Shaping a minibinder against a Tc1-like transposase

The target is a Tc1-like transposase DDE domain-containing protein from Strongyloidea, possibly just one domain of it: MNSNYYSRLRSRAKHPAKLHIWGGISIRGTTQLAILPGTCRINGEMYCRILEKCYVPFVKKNHNGFARLVQDNAPAHKSRYTLNKLQEWNLTTLDWPAESPDLNPIELVWGNMKNYIRGKNVKNLEELKVAIIQYWKTLTPEVCRKYIMGVRKKLHRVIEQGGRNIIEKR

The starting binder has 82 residues: QPRYFIFVIEFEAEVREDSNGETTIRFRLLSRFAFAAALRYILRELRRRSRGGIDEELIFEVLRESFGPSEEDRRRARRRRR

Folding the sequences together gives this model.
Amino acid sequence: MNSNYYSRLRSRAKHPAKLHIWGGISIRGTTQLAILPGTCRINGEMYCRILEKCYVPFVKKNHNGFARLVQDNAPAHKSRYTLNKLQEWNLTTLDWPAESPDLNPIELVWGNMKNYIRGKNVKNLEELKVAIIQYWKTLTPEVCRKYIMGVRKKLHRVIEQGGRNIIEKR
Amino acid sequence: QPRYFIFVIEFEAEVREDSNGETTIRFRLLSRFAFAAALRYILRELRRRSRGGIDEELIFEVLRESFGPSEEDRRRARRRRR
């Protein structure tokens, strides 16, 4: 009914104007974005609401339910609640330990997104939200495929270097 | 069954205003993937399967298995998970 009051409180809050964003990228395109106020605590229950809204429909529609969720080891991702829900959904994950991320296709998306949004001259949180959504729409399946398949070139470089650590680009 | 991974990006973004009234945007990546560590695991598997003869075709094969488990790998994983 009157959500404008709530929205105005966010724009006037004493805390920094922040957004928490979750998205998934695959060779067949992207999930729906979850965009939450930065004051929103992301525990296991909230994380599962994100997955239910954004991940589960995408995996069912685009991958027939047969995909692995590649995520870090944040507490919400590994909570008992989250693990139970993943089991209920018959979904699997791949948890990676912290290391140099220079081969991760997400790092390319991250860098390109930052450059895109900096070019938008964003003045406030609402414009930031719109800019993030606009960027996400540029991630067509073709673009996503290009980012993910770029890993092949970096693997070749690792092989040539005898399996040594990959030098992180900036 | 197809082998697919969905890579999560999770981050904070905020709008700040400096002392001159100029807006700046700050990003903080929350999801940190240890892709290099996973790559080391993949490379160990490649070396185990083939010594000195690693090429792009073998690399893609191991990547497909690592990023999207085969029906065989899913059967094995189900048994080991128990």

The binder's first strand pairs with target strands around Ile21 and Val70. Its second strand lies against the target helix bearing Trp110, and its helices reach toward target Trp96 and Leu155. All structures and effects on binding here are computed, not measured. Each round mutates the parent sequence, the best design so far.

1. How does L63Y alter the way the binder recognises the target? Predicted recognition is essentially unchanged. Neither leucine nor tyrosine makes steady target contact from this spot in the binder's second helix, so the mutation is dropped.

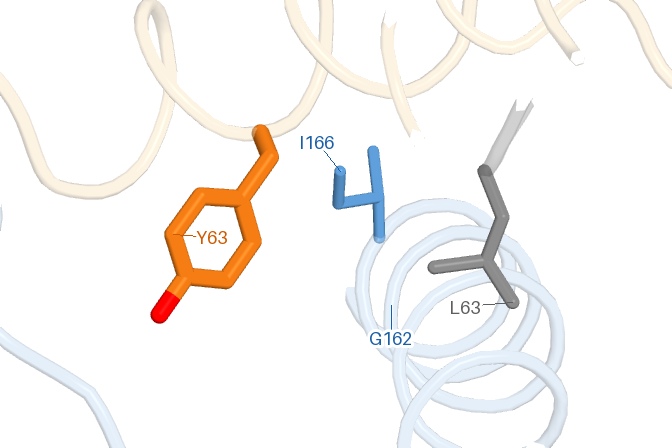
L63Y near target Gly162 and Ile166, with the old binder overlaid on the new pose: old side chain gray, new one orange, target residues blue. In every panel, a dashed line is a polar contact in that particular model; only those that persist from model to model count as bonds in the text.

2. Would we expect A34L to bind less well than the parent sequence? No, comparable binding is expected, and alanine stays. In the binder's first helix, Ala34 touches target Trp96, Ala98 and Glu99. Leucine keeps only Glu99, while binder Leu46 picks up target Ile159, perhaps an even trade.

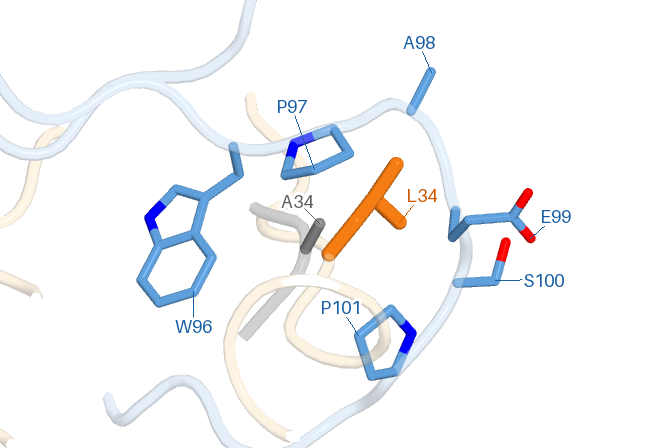
A34L beside target residues Trp96 through Pro101.

3. If F7R were the only difference, would binding remain the same? Yes, roughly, by prediction. Phe7, on the binder's first strand, rests against target Val70, Trp96, Pro105, Ile106 and Ile148. Arginine retains just Val70 and Pro105, but the backbone hydrogen bond to target Ile25 survives, which may explain why this greasy patch tolerates a charge. Phe7 stays.

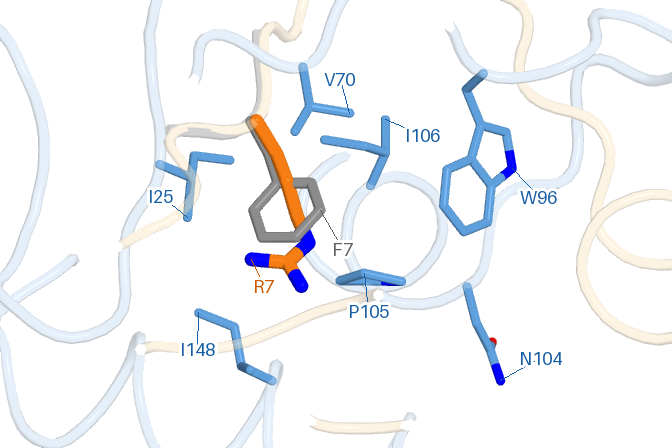
F7R among target Val70, Trp96, Pro105 and Ile106.

4. Does binding get worse or better with F7Y? Most likely neither, according to the prediction. Tyrosine preserves phenylalanine's contacts except target Trp96, and its hydroxyl finds no hydrogen-bond partner on the target. The parent sequence stands.

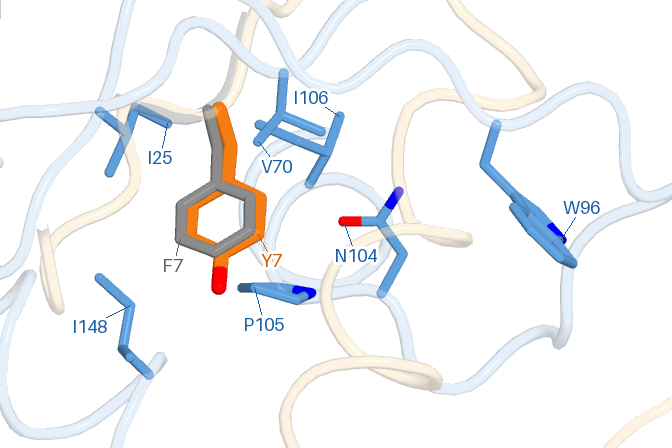
F7Y with target Val70, Pro105, Ile106 and Ile148.

5. Does F7W weaken or strengthen binding? It strengthens predicted binding and is carried forward. Tryptophan also gives up target Trp96, but reaches Val151, which none of the other side chains tried here touches. Its larger ring plausibly fills the hydrophobic patch better. Nearby, binder Arg3 gains a hydrogen bond to target Arg68 involving the backbone.

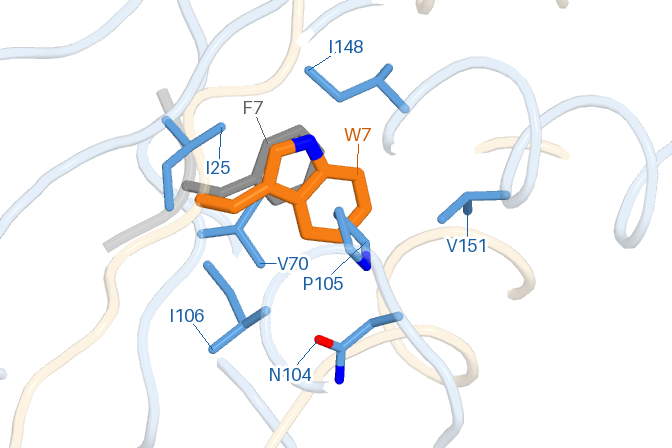
F7W with target Val70, Ile106, Ile148 and Val151.

6. With I42D and D55E together, would the binder hold on more firmly? No, less firmly in the model, so both are discarded. Binder Ile42, in the first helix, grazes target Leu155 and Ile159, and loop residue Asp55 grazes target Arg164. Neither replacement holds a contact, and the pose shifts. A charge facing hydrophobic residues could be the cost, though the pair cannot be separated.

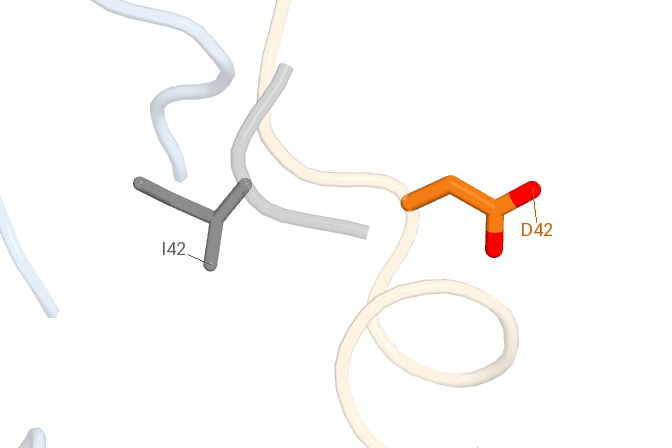
I42D, with the old binder overlaid on the new pose and no target residue close enough to draw.

7. What does R3E do to recognition? Predicted recognition worsens, and arginine stays. Near the binder's N-terminus, Arg3 lies against target Phe66, Ala67 and Arg68. Glutamate forms a salt bridge with Arg68 but loses that packing and the hydrogen bond, while binder Trp7 slips off target Val151. The charge pair apparently cannot make up the difference.

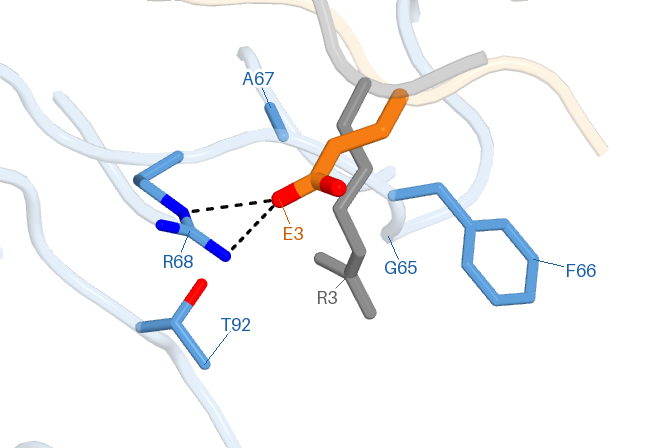
R3E beside target Phe66, Ala67 and Arg68.

8. Should we anticipate weaker binding from A13R? Yes, far weaker binding is predicted, and the mutation is rejected. Ala13, on the binder's first strand, pairs its backbone with target Leu19 and touches Leu128. With arginine, the model cannot place the binder reliably, suggesting that a long, charged side chain does not fit this hydrophobic spot.

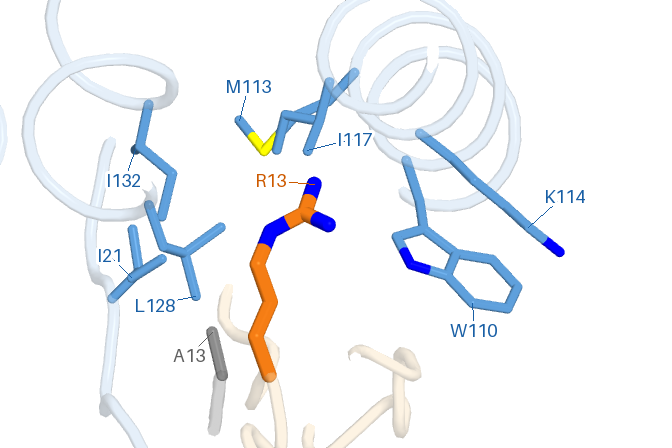
A13R with target Ile21, Trp110, Met113 and Leu128.

9. If L63Y is added now that Trp7 is present, does binding stay the same? No, it is predicted to decrease, so leucine remains. In this parent sequence, Leu63 sits against target Arg152 and His156, with a backbone hydrogen bond to Arg152. Tyrosine loses these and only brushes target Leu155. Unlike in round 1, the position seems to have something to lose.

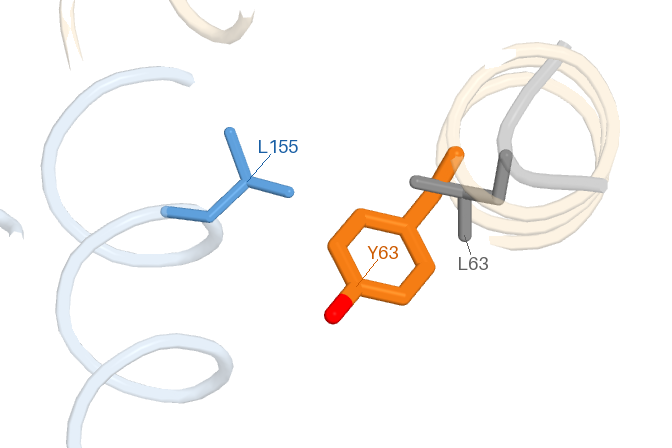
L63Y near target Leu155, with the old binder overlaid on the new pose.

10. Is binding better or worse with R64E? Most likely worse, by prediction, and it is not kept. Arg64, in the binder's second helix, only skims target Arg152. Glutamate might seem a natural partner, yet forms no steady contact, and binder Arg3 loses its hydrogen bond to target Arg68. The local contacts do little to explain the decline.

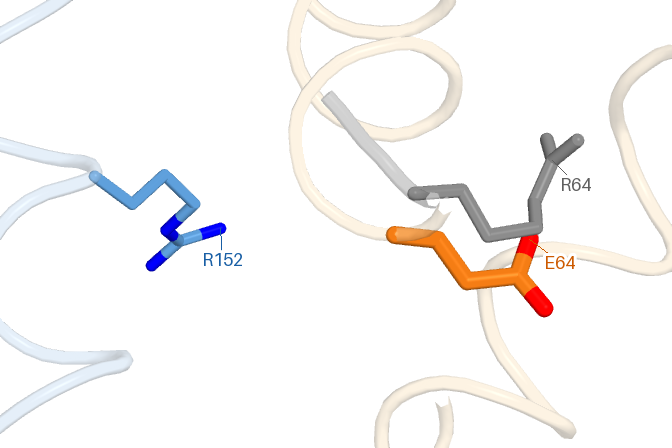
R64E near target Arg152.

11. Will G68A strengthen or weaken binding? It weakens computed binding, so glycine stays. In the loop after the binder's second helix, Gly68 makes a backbone hydrogen bond to target Arg152, which alanine loses. Glycine can adopt backbone angles that are awkward for other residues, and this loop may need them.

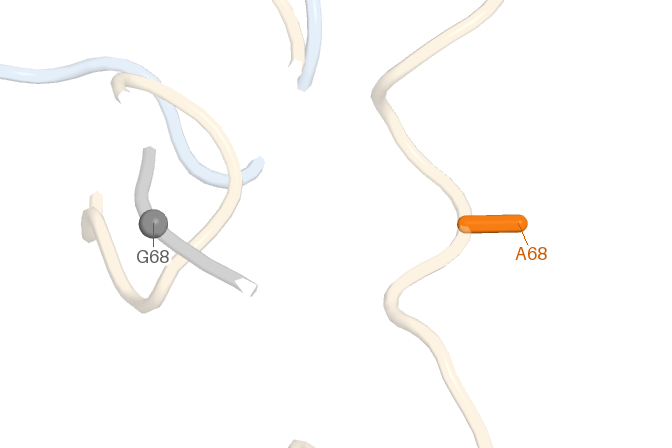
G68A, with the old binder overlaid on the new pose and no target residue within drawing range.

12. Would F11P with V15F give a firmer hold? No, the predicted hold is far weaker, and neither is kept. Both sit on the binder's first strand. Phe11 pairs with target Ile21 and nestles against Trp110, Met113 and Ile132, while Val15 meets target Asn124, Leu125 and Leu128. The variant has no trustworthy placement. Proline lacks the backbone NH used in strand pairing, and phenylalanine may crowd valine's space; either could be responsible.

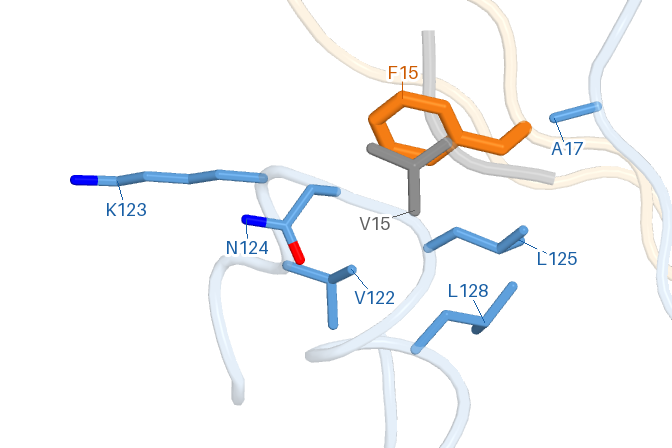
V15F with target Asn124, Leu125 and Leu128.

13. How do R26P and F67Y together change recognition? Predicted recognition worsens sharply, and both are dropped. Binder position 26 has no steady target contact either way, but proline could distort the second strand. Phe67, in the binder's second helix, lies against target Ile148, Val151, Arg152 and Leu155; tyrosine loses Val151 and Arg152. Its hydroxyl may suit this largely nonpolar surface poorly, though neither mutation is tested alone.

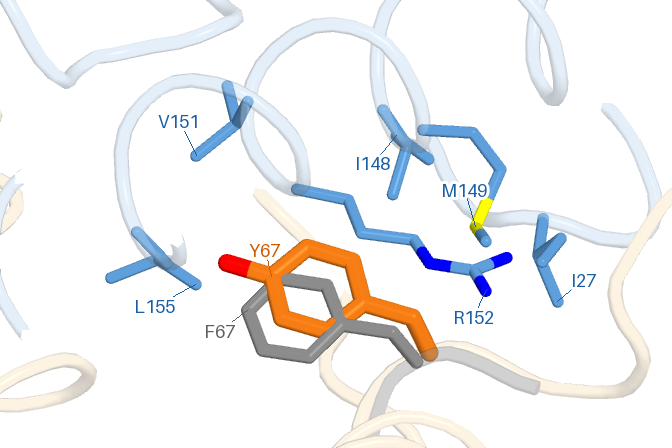
F67Y among target Ile148, Val151, Arg152 and Leu155.

14. Would one expect A34P to bind less well than the parent sequence? No, better binding is expected, and it is carried forward. Alanine's contact with target Trp96 gives way to proline's with Val70, and binder Leu43 gains target Ile166. Proline often suits the start of a helix and may steady this one, which would fit leucine's earlier lack of benefit.

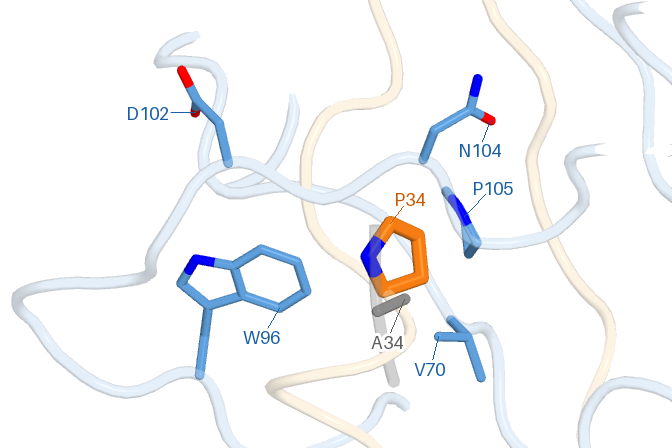
A34P with target Val70, Trp96 and Pro105.

15. If F33D and L43K were the only differences, would binding be unchanged? No, it is predicted to increase, and both join the parent sequence. Binder Phe33, just before the first helix, now only grazes target Trp96 and Leu103; aspartate still grazes Trp96. Within that helix, Lys43 touches target Ile166 as leucine did. These contacts do not explain the gain. Aspartate may cap the helix, but neither mutation can be credited alone.

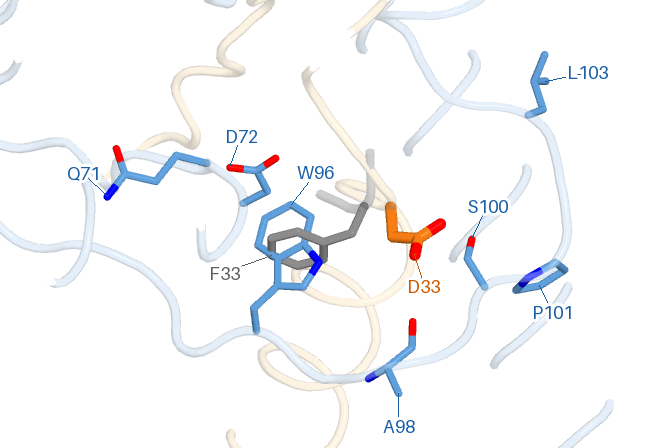
F33D near target Trp96 and Leu103.

16. Does Y4H make binding worse or better? Probably neither, as modelled, so tyrosine stays. In the binder's N-terminal loop, histidine keeps Tyr4's contacts with target Ile27 and His63 and its backbone pairing with Arg68, losing only Arg28. A smaller ring seems sufficient.

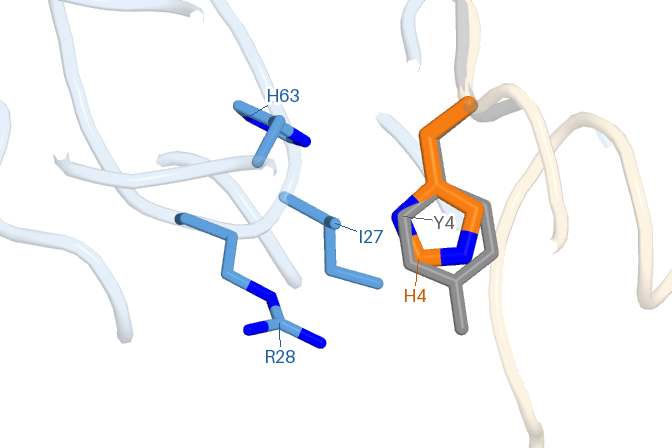
Y4H with target Ile27, Arg28 and His63.

17. Does V8L weaken or strengthen binding? Neither; predicted binding is steady, and valine stays. On the binder's first strand, leucine retains target Trp22, Gln71 and the backbone bond to Val70, but no longer packs against Leu69 or Val70. The preserved strand pairing may cushion those losses.

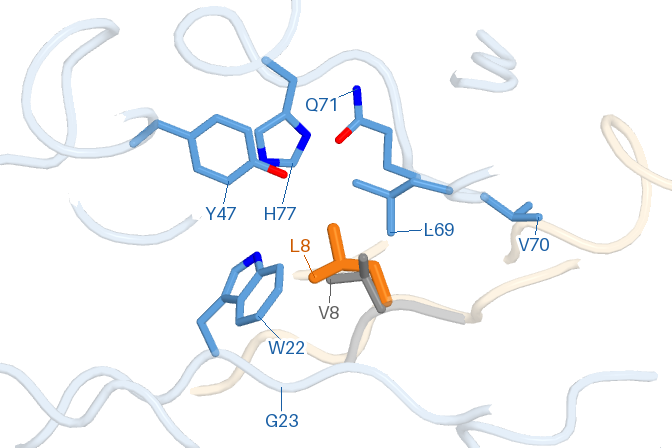
V8L among target Trp22, Leu69, Val70 and Gln71.

The best design comes from round 15, carries F7W, F33D, A34P and L43K, and is predicted to bind far better than the start: QPRYFIWVIEFEAEVREDSNGETTIRFRLLSRDPFAAALRYIKRELRRRSRGGIDEELIFEVLRESFGPSEEDRRRARRRRR

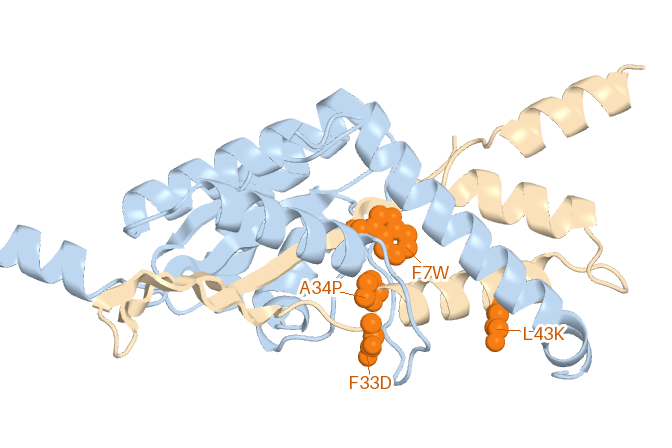
The final complex, with the target pale blue, the binder pale orange and side chains that differ from the start as orange spheres.

What does this target want? The predictions favor an intact binder strand across positions 4 to 15, paired with the target's backbone and offering hydrophobic side chains such as Ile6, Ile9 and Phe11. Tryptophan does best of those tried at position 7, reaching target Val151, while position 13 appears to need something small. Binder Phe27 covers target Trp110 and Met113.

On the helical side, the predictions favor Pro34, with Asp33 and Lys43 as a pair. They also favor keeping binder Ile42, Leu63 and Phe67 as nonpolar partners for the target helix spanning Ile148 to Ile159, and Gly68 beside target Arg152. They argue against bulk and charge at position 13, and against swapping binder Arg3 or Arg64 for glutamate, even near a target arginine. Strand prolines also look risky, although each is tested only alongside another mutation.